# Editing an antibody against a DUF6455 family protein

The starting design is an antibody Fv, a heavy-chain variable domain paired with a light-chain one, and the prediction cannot place it on its target with any confidence. That target is a DUF6455 family protein from Paracoccaceae. Every structure and binding effect here is computed, not measured.

Target sequence: MTHPLGDIRHHFMLSQSMAKVIGADLAHAVHEGRLSQQDWSDAVTRCRGCDWAQACEDWLVAQGEADAAAPATCANAALFRRLAS

Starting design: VH: DVQLQESGPSLVKPSQTLSLTCSVTGDSIIFGFDSWIRKFPGNRLEYMGFVFGKDDYDYNPSLKSRISITRDTSKNQYYLDLNSVTTEDTATYYCANIWEDYWGQGTLVTVSA VL: DIVLTQSPATLSVTPGNSVSLSCRASQSVTGYLHWYQQKSHESPRLLIKYVSNRQSGIPSRFSGSGSGTDFTLSINSVETEDFGMYFCQQDESSDVTFGGGTKLEIK

Predicted structure:
């Protein structure tokens, strides 16, 4: 079953917050050539298609510091984990 | 240490397009929350929209027919174009990254004949 | 869209006293409610994110609380540098709005 893409502004914020919490420095990754603008647009789109947005929001609100492990249900967990290494 | 600075005209005539530039130093705009916010006389704040890619933007519905927010990542700048202005568009315009709480100093734009 | 109504419009207080500023939403907000301060001739500054998360560098005398439609910014023992405008802001999906503001001024 497919569902409509979530709100772009909301999921941009979720994706940025997830990257920050996991310790993935997006600006540095772009500077080093490990993340393109298209890669980021695709990541936000993946987040917009996620069924777990509310649980993701709740988890993110509970985090107080960077360097948490990404939830297994995050559509971008593998990406952010790779960028954080 | 991220800095945002607005630039553009301070006086625009009704029916013209208001065009502003936000220049960003200290960080790349590719992954910023590149947004515009304005403050009307009387202290009311209005979110105008944001952009993060060519087809990746979000605009306030009340402005959607007349607003365009674009960026040039090679210059680390992003832009506001607001078409068909009226005196009701007189406000202080801020560029901002509200997620990281970075704001420009604001620029007053007066729309007057 | 979600309308945020702030009260009172102006709050006069003697330094050292405590105050509470109200923000009421026209429909439920699921925790995406934030508070800003704006002093004269300055840009807004984020004080509290997600109802109650005080931002780095913000004095502990500021605190936020509330849920649903009713939210409060509390300032314990107001100091002279606290005078200025205070705005609530919500960013539930598809809608970003600010309250009309509360002016905190010296009594």
């Amino acid at each position: 079953m497919t569902h409509p893409l979530g709100d772009i502004r909301h999921h941009f914020m979720l994706s940025q917050s997830m990257a920050k919490v996991i310790g993935a420095d997006l600006a540095h990754a772009v500077h080093e050539g490990r993340l393109s603008q298209q890669d980021w647009s695709d990541a936000v789109t993946r987040c917009r298609g996620c069924d777990w947005a509310q649980a993701c929001e709740d988890w993110l609100v509970a985090q107080g510091e960077a360097d948490a492990a990404a939830p297994a249900t995050c559509a971008n967990a593998a990406l952010f984990r790779r960028l954080a290494s | 240490d991220v800095q945002l600075q607005e630039s553009g005209p301070s006086l625009v005539k009704p029916s013209q397009t208001l065009s502003l530039t936000c220049s960003v130093t200290g960080d790349s705009i590719i992954f910023g929350f590149d947004s515009w916010i304005r403050k009307f006389p009387g202290n009311r704040l209005e979110y105008m929209g944001f952009v993060f890619g060519k087809d990746d933007y979000d605009y306030n519905p009340s402005l959607k027919s007349r607003i365009s927010i674009t960026r040039d990542t090679s210059k680390n700048q992003y832009y506001l174009d607001l078409n068909s202005v009226t005196t009701e568009d007189t406000a202080t315009y801020y560029c901002a990254n509200i997620w990281e709480d970075y704001w420009g100093q604001g620029t007053l734009v007066t729309v007057s004949a | 869209d979600i309308v945020l109504t702030q009260s009172p419009a102006t709050l006069s207080v003697t330094p050292g006293n405590s105050v509470s500023l109200s923000c009421r939403a026209s429909q439920s907000v699921t925790g995406y409610l934030h508070w800003y301060q704006q002093k004269s001739h300055e840009s807004p500054r984020l004080l509290i994110k997600y109802v109650s998360n005080r931002q780095s560098g913000i004095p502990s005398r500021f605190s936020g609380s509330g849920s649903g439609t009713d939210f409060t910014l509390s300032i314990n023992s107001v100091e002279t540098e606290d005078f200025g405008m205070y705005f609530c802001q919500q960013d539930e999906s598809s809608d970003v709005t600010f309250g009309g503001g509360t002016k905190l001024e010296i009594k």

Residues are numbered sequentially along each chain, not by an antibody scheme. Each mutant is compared with the working design, the best one so far.

## Methionine in place of heavy-chain Ile30

This edit gives CDR-H1 a longer, more flexible hydrophobic side chain where Ile30 has no known partner. Predicted affinity stays about the same. The mutant's position on the target is just as uncertain.

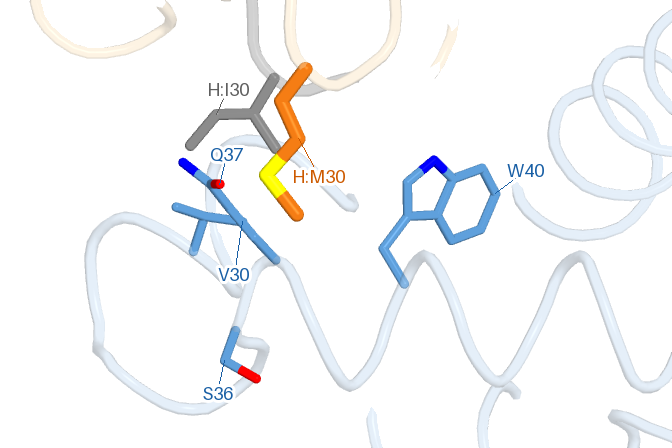
Methionine in place of heavy-chain Ile30 near target Val30, Ser36, Gln37 and Trp40, with the old side chain gray, the new one orange and target residues blue. Throughout, dashed lines are the polar contacts of just the one model drawn; the description keeps to bonds found in a majority of the models.

## Isoleucine in place of heavy-chain Phe33

Also in CDR-H1, a branched side chain replaces a ring whose contacts are unknown. The mutant is predicted to bind much as before, and it still has no dependable placement.

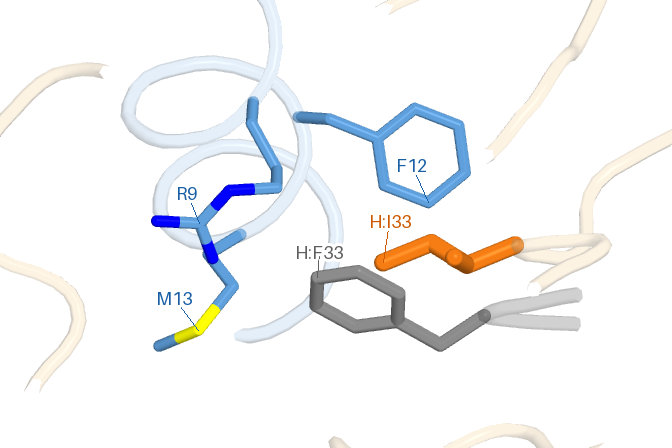
Isoleucine in place of heavy-chain Phe33, with target Arg9, Phe12 and Met13.

## Serine in place of heavy-chain Asp27

Serine removes a negative charge from CDR-H1, at a position with no assigned contacts. The computed verdict on binding is neutral, and the complex remains unresolved.

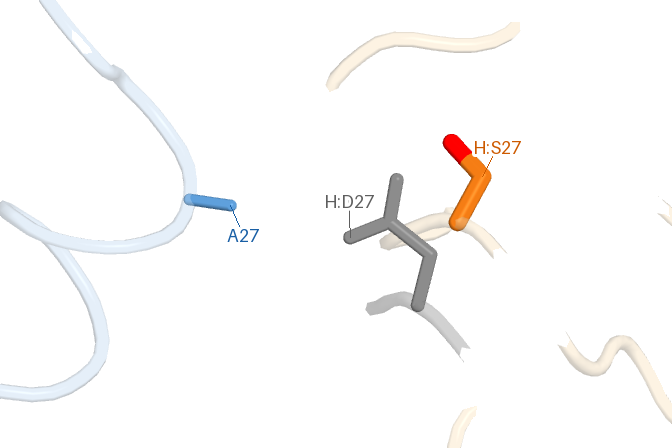
Serine in place of heavy-chain Asp27, with target Ala27.

## Serine in place of light-chain Asp95

The same swap in CDR-L3 removes another aspartate with no established partner. Modelled binding persists essentially unchanged. Again, no reliable arrangement emerges.

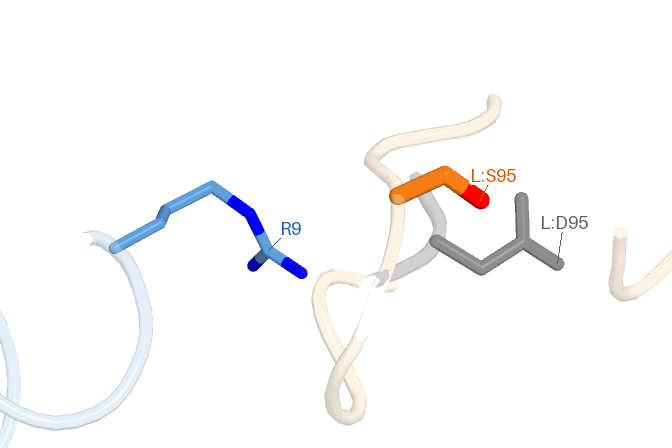
Serine in place of light-chain Asp95, with target Arg9.

## Aspartate in place of light-chain Ser93

This edit adds a negative charge to CDR-L3, where Ser93's contacts are undetermined. Predicted affinity holds near baseline. The new aspartate grazes target Asp7, and a glancing contact between like charges probably offers little.

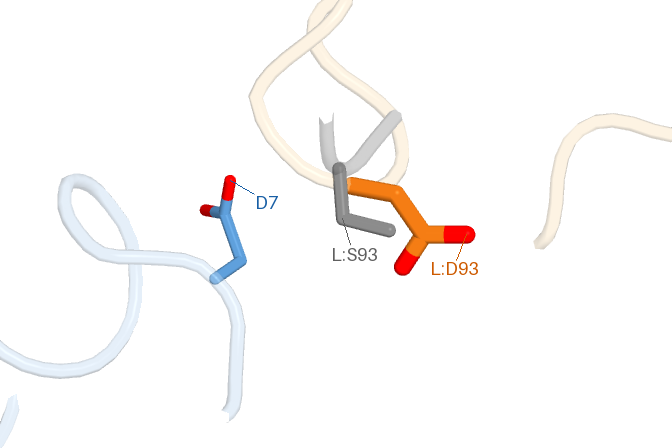
Aspartate in place of light-chain Ser93 beside target Asp7, with the old binder overlaid on the new pose.

## Tyrosine in place of heavy-chain Phe50

Tyrosine adds a hydroxyl to a CDR-H2 ring that has no contacts assigned so far. The predicted hold on the target loosens. The site may lack room for the extra polar group, but the mutant's placement is too uncertain to tell.

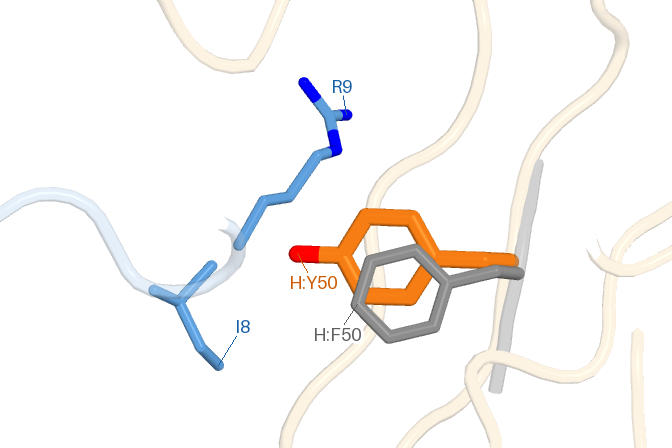
Tyrosine in place of heavy-chain Phe50 near target Ile8 and Arg9, with the old binder overlaid on the new pose.

## Histidine in place of heavy-chain Asp56

Here a larger, mostly neutral ring replaces a CDR-H2 carboxylate whose partners are unknown. Predicted affinity goes down. No trustworthy contacts are available to explain the loss.

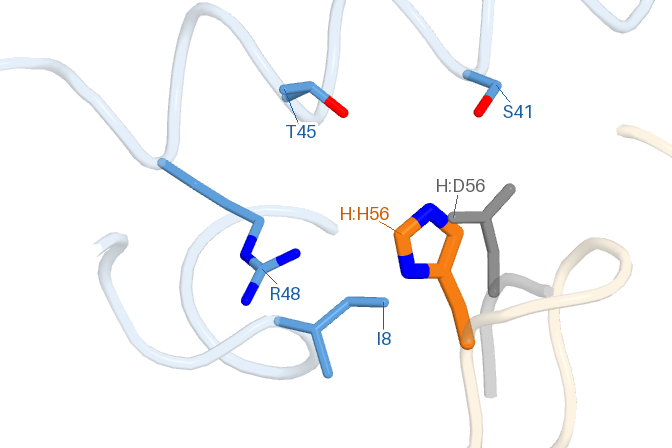
Histidine in place of heavy-chain Asp56, with target Ile8, Ser41, Thr45 and Arg48.

## Phenylalanine in place of heavy-chain Tyr57

Next door, Tyr57 has no identified partner, and this edit strips its hydroxyl. The mutant is expected to bind no differently, and how it sits remains unclear.

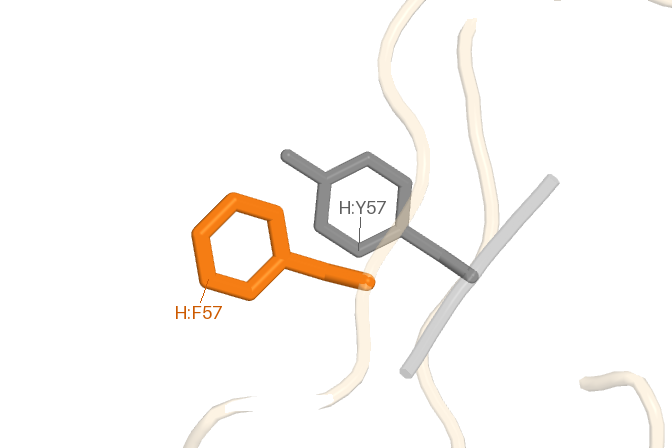
Phenylalanine in place of heavy-chain Tyr57, with no target residue near enough to draw.

## Tryptophan in place of heavy-chain Phe33

This mutant enlarges the ring at position 33, whose contacts are still undefined. The predicted effect on binding is neutral. Neither a smaller nor a larger side chain here has settled the complex.

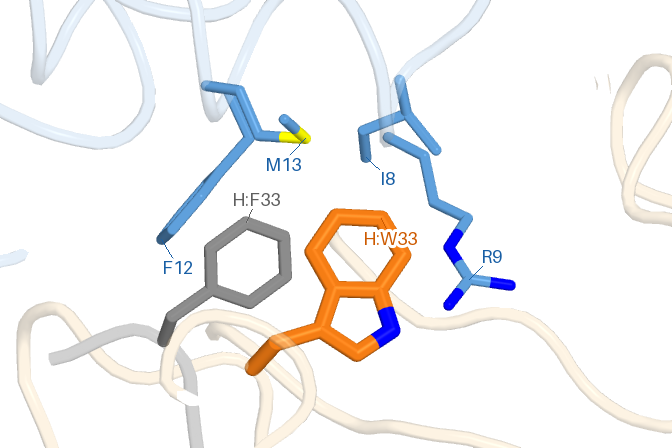
Tryptophan in place of heavy-chain Phe33, with target Ile8, Arg9, Phe12 and Met13.

## Aspartate in place of heavy-chain Ile98

In CDR-H3, a short, charged side chain replaces a hydrophobic one with no known contacts. Computed binding improves, and this mutant becomes the working design.

The antibody now has a readable position on the target, yet Asp98 makes no consistent contact with it, so the contacts leave the gain unexplained. The aspartate may change the loop's shape or suit the surrounding charge.

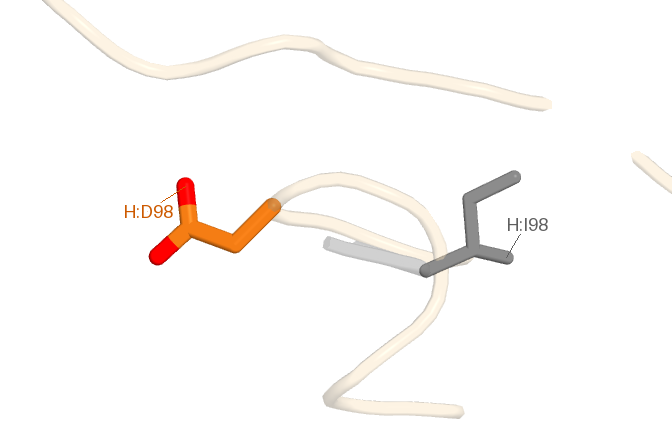
Aspartate in place of heavy-chain Ile98, with the old binder overlaid on the new pose and no target residue near enough to draw.

## Valine in place of heavy-chain Phe50

In the working design, Phe50 rests against target Ile8, and valine is much smaller. The edit sharply lowers predicted affinity. The complex becomes uncertain again, perhaps because valine cannot fill the space beside Ile8. Together with the earlier tyrosine, this suggests a site that prefers a plain phenyl ring.

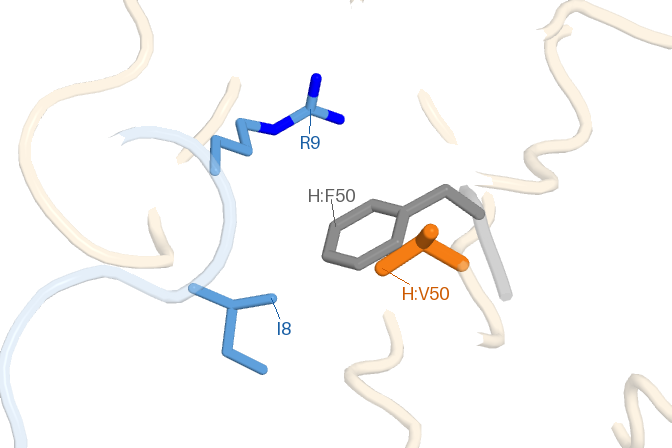
Valine in place of heavy-chain Phe50, with target Ile8 and Arg9.

## Lysine in place of heavy-chain Tyr57

Tyr57 only brushes target Ile8, and lysine trades its ring for a flexible, positive side chain. The modelled hold stays about as it was. Lysine brushes Ile8 too, and since phenylalanine was also tolerated, the position seems peripheral.

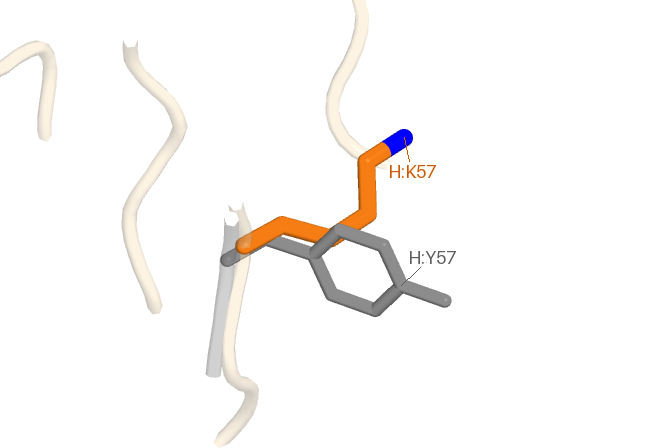
Lysine in place of heavy-chain Tyr57, with no target residue near enough to draw.

## Tryptophan in place of heavy-chain Phe52

Phe52 of CDR-H2 nestles against target Ile8, Phe12 and Val44, while its backbone hydrogen-bonds to target Gln37. With tryptophan here, predicted affinity falls. The mutant has no dependable placement, plausibly because the bigger ring overfills this hydrophobic patch.

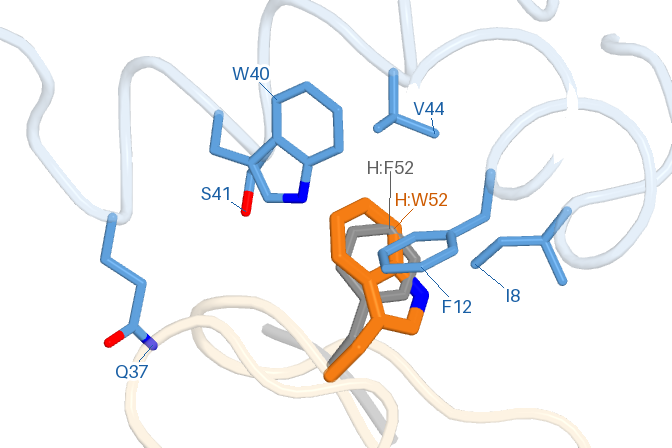
Tryptophan in place of heavy-chain Phe52, with target Ile8, Phe12, Gln37, Trp40, Ser41 and Val44.

## Arginine in place of light-chain Asp91

Asp91 of CDR-L3 lies against target Arg9 and forms a salt bridge with it. Arginine reverses the charge, and the mutant is predicted to bind worse.

Arg91 finds no lasting partner. Heavy-chain Phe50 gains contact with Arg9, but hydrogen bonds disappear between heavy-chain Asp56 and target Ser41, and between light-chain Ser94 and target Asp7. Swapping attraction for repulsion likely unsettles the wider interface.

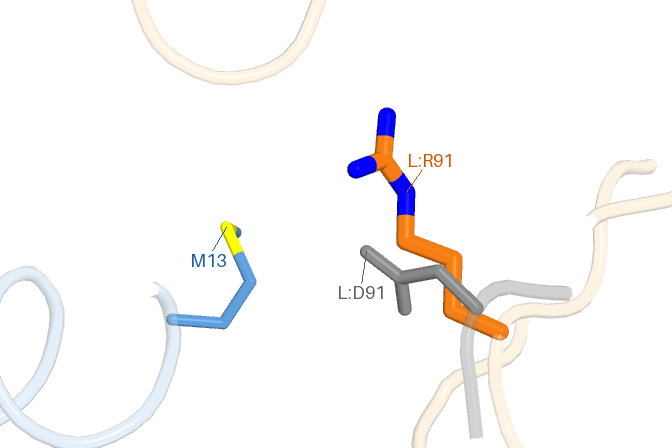
Arginine in place of light-chain Asp91 near target Met13, with the old binder overlaid on the new pose.

## Isoleucine in place of heavy-chain Phe33, alongside Asp98

This edit returns in a design that carries Asp98, where Phe33 contacts target Arg9 and Phe12. The computed verdict is favorable, and the mutant becomes the working design.

Isoleucine keeps both partners. Heavy-chain Phe50 now reaches Arg9, and light-chain Tyr32 meets target His10 and Glu57, so the smaller side chain may let its neighbors settle closer. The same edit was neutral in the starting design, which suggests its value depends on an interface already being in place.

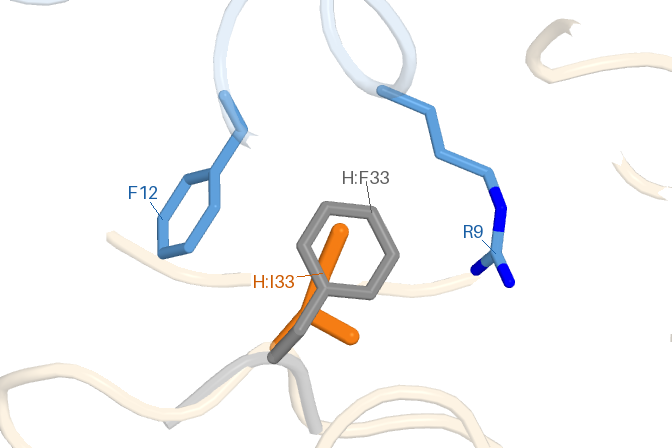
Isoleucine in place of heavy-chain Phe33, with target Arg9 and Phe12.

## Leucine in place of heavy-chain Phe31

Phe31 of CDR-H1 sits among target Leu26, Ala27, Val30, Leu35 and Trp40, with a backbone hydrogen bond to target Gln16. With leucine, modelled binding improves, and the edit joins the working design.

Leucine keeps all these contacts except Leu35. It may fit the hydrophobic hollow more comfortably than a rigid ring, though the contacts alone do not explain the gain.

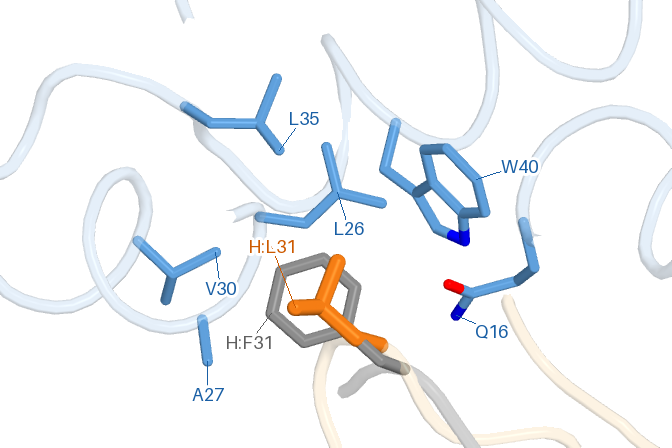
Leucine in place of heavy-chain Phe31, with target Gln16, Leu26, Ala27, Val30, Leu35 and Trp40.

## Valine in place of heavy-chain Trp99

Trp99 of CDR-H3 spreads across target Met13, Gln16 and Ser17. Shrinking it to valine lowers predicted affinity.

Valine touches Phe12 and Met13 instead. The backbone of heavy-chain Leu31 trades its hydrogen bond to target Gln16 for one to Trp40, and heavy-chain Phe52 picks up target Trp40 and Ser41. The antibody appears to shift, without making up for the broad ring it has lost.

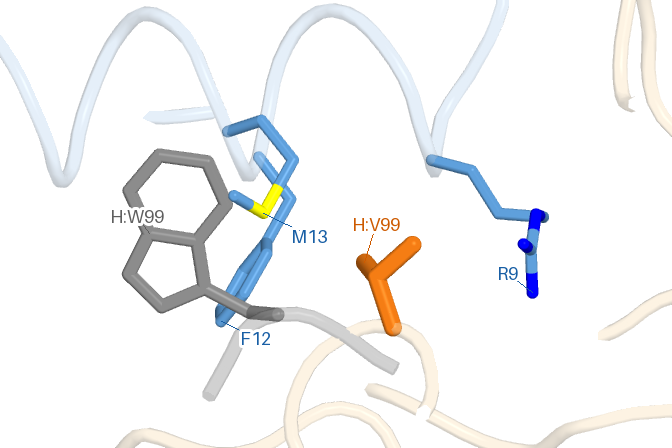
Valine in place of heavy-chain Trp99 near target Arg9, Phe12 and Met13, with the old binder overlaid on the new pose.

## Aspartate in place of light-chain Val96

Val96 of CDR-L3 leans on target Arg9, and aspartate puts an opposite charge beside that arginine. The predicted hold on the target is looser.

Asp96 does form a salt bridge with Arg9, as does heavy-chain Glu100, and heavy-chain Tyr47 presses against the arginine. But heavy-chain Asp98 loses the bridge it has to Arg9 in the working design. Heavy-chain Trp99 also leaves target Gln16, and light-chain Tyr32 leaves target His10. The added acid probably competes for an arginine that is already well served.

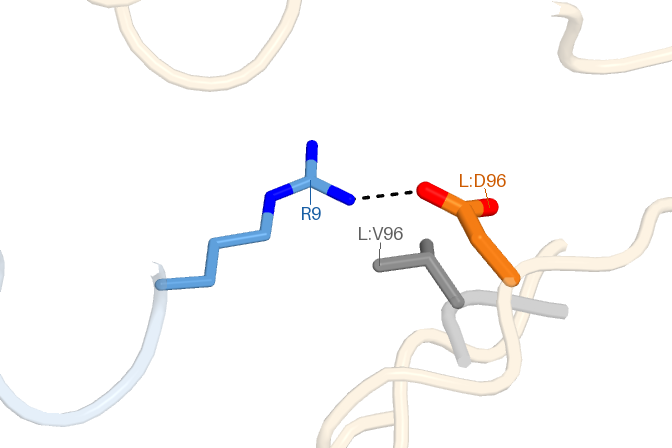
Aspartate in place of light-chain Val96, with target Arg9.

## The resulting design

The best design carries three heavy-chain edits: aspartate in place of Ile98, isoleucine in place of Phe33 and leucine in place of Phe31. It is predicted to bind far better than the start, with moderate confidence in the interface.

Final design: VH: DVQLQESGPSLVKPSQTLSLTCSVTGDSIILGIDSWIRKFPGNRLEYMGFVFGKDDYDYNPSLKSRISITRDTSKNQYYLDLNSVTTEDTATYYCANDWEDYWGQGTLVTVSA VL: DIVLTQSPATLSVTPGNSVSLSCRASQSVTGYLHWYQQKSHESPRLLIKYVSNRQSGIPSRFSGSGSGTDFTLSINSVETEDFGMYFCQQDESSDVTFGGGTKLEIK

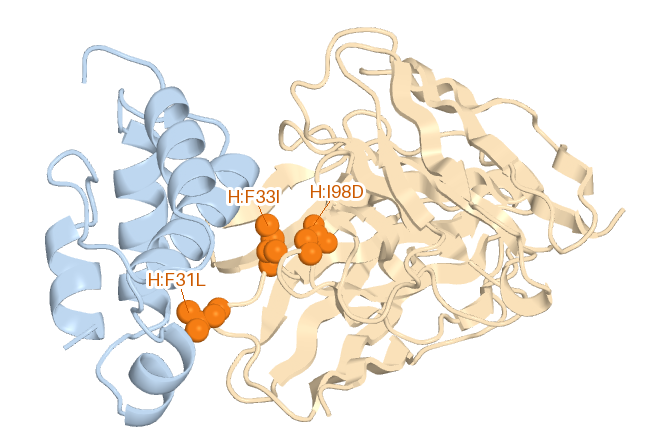
The whole final complex, with the target pale blue, the binder pale orange and side chains that differ from the start as orange spheres.

## What this target wants

The predictions favor a mixed cradle for target Arg9. Heavy-chain Asp98 and light-chain Asp91 supply salt bridges, heavy-chain Tyr47 adds a hydrogen bond, and heavy-chain Ile33 and Phe50 join light-chain Val96 as nonpolar walls.

On the target's helices, they favor hydrophobic side chains of the appropriate size. In the heavy chain, that means phenylalanines at 50 and 52 around target Ile8, leucine at 31 by target Leu26, Val30 and Trp40, and tryptophan at 99 over target Met13 and Gln16. Polar residues add hydrogen bonds: heavy-chain Asp56 to target Ser41, light-chain Ser94 to target Asp7, and light-chain Tyr32 to target Glu57. Heavy-chain position 57 appears forgiving.

The predictions disfavor a positive charge at light-chain 91 or an extra acid at light-chain 96. In the heavy chain, they count against histidine at 56, tyrosine or valine at 50, a bulkier ring at 52 and a small side chain at 99.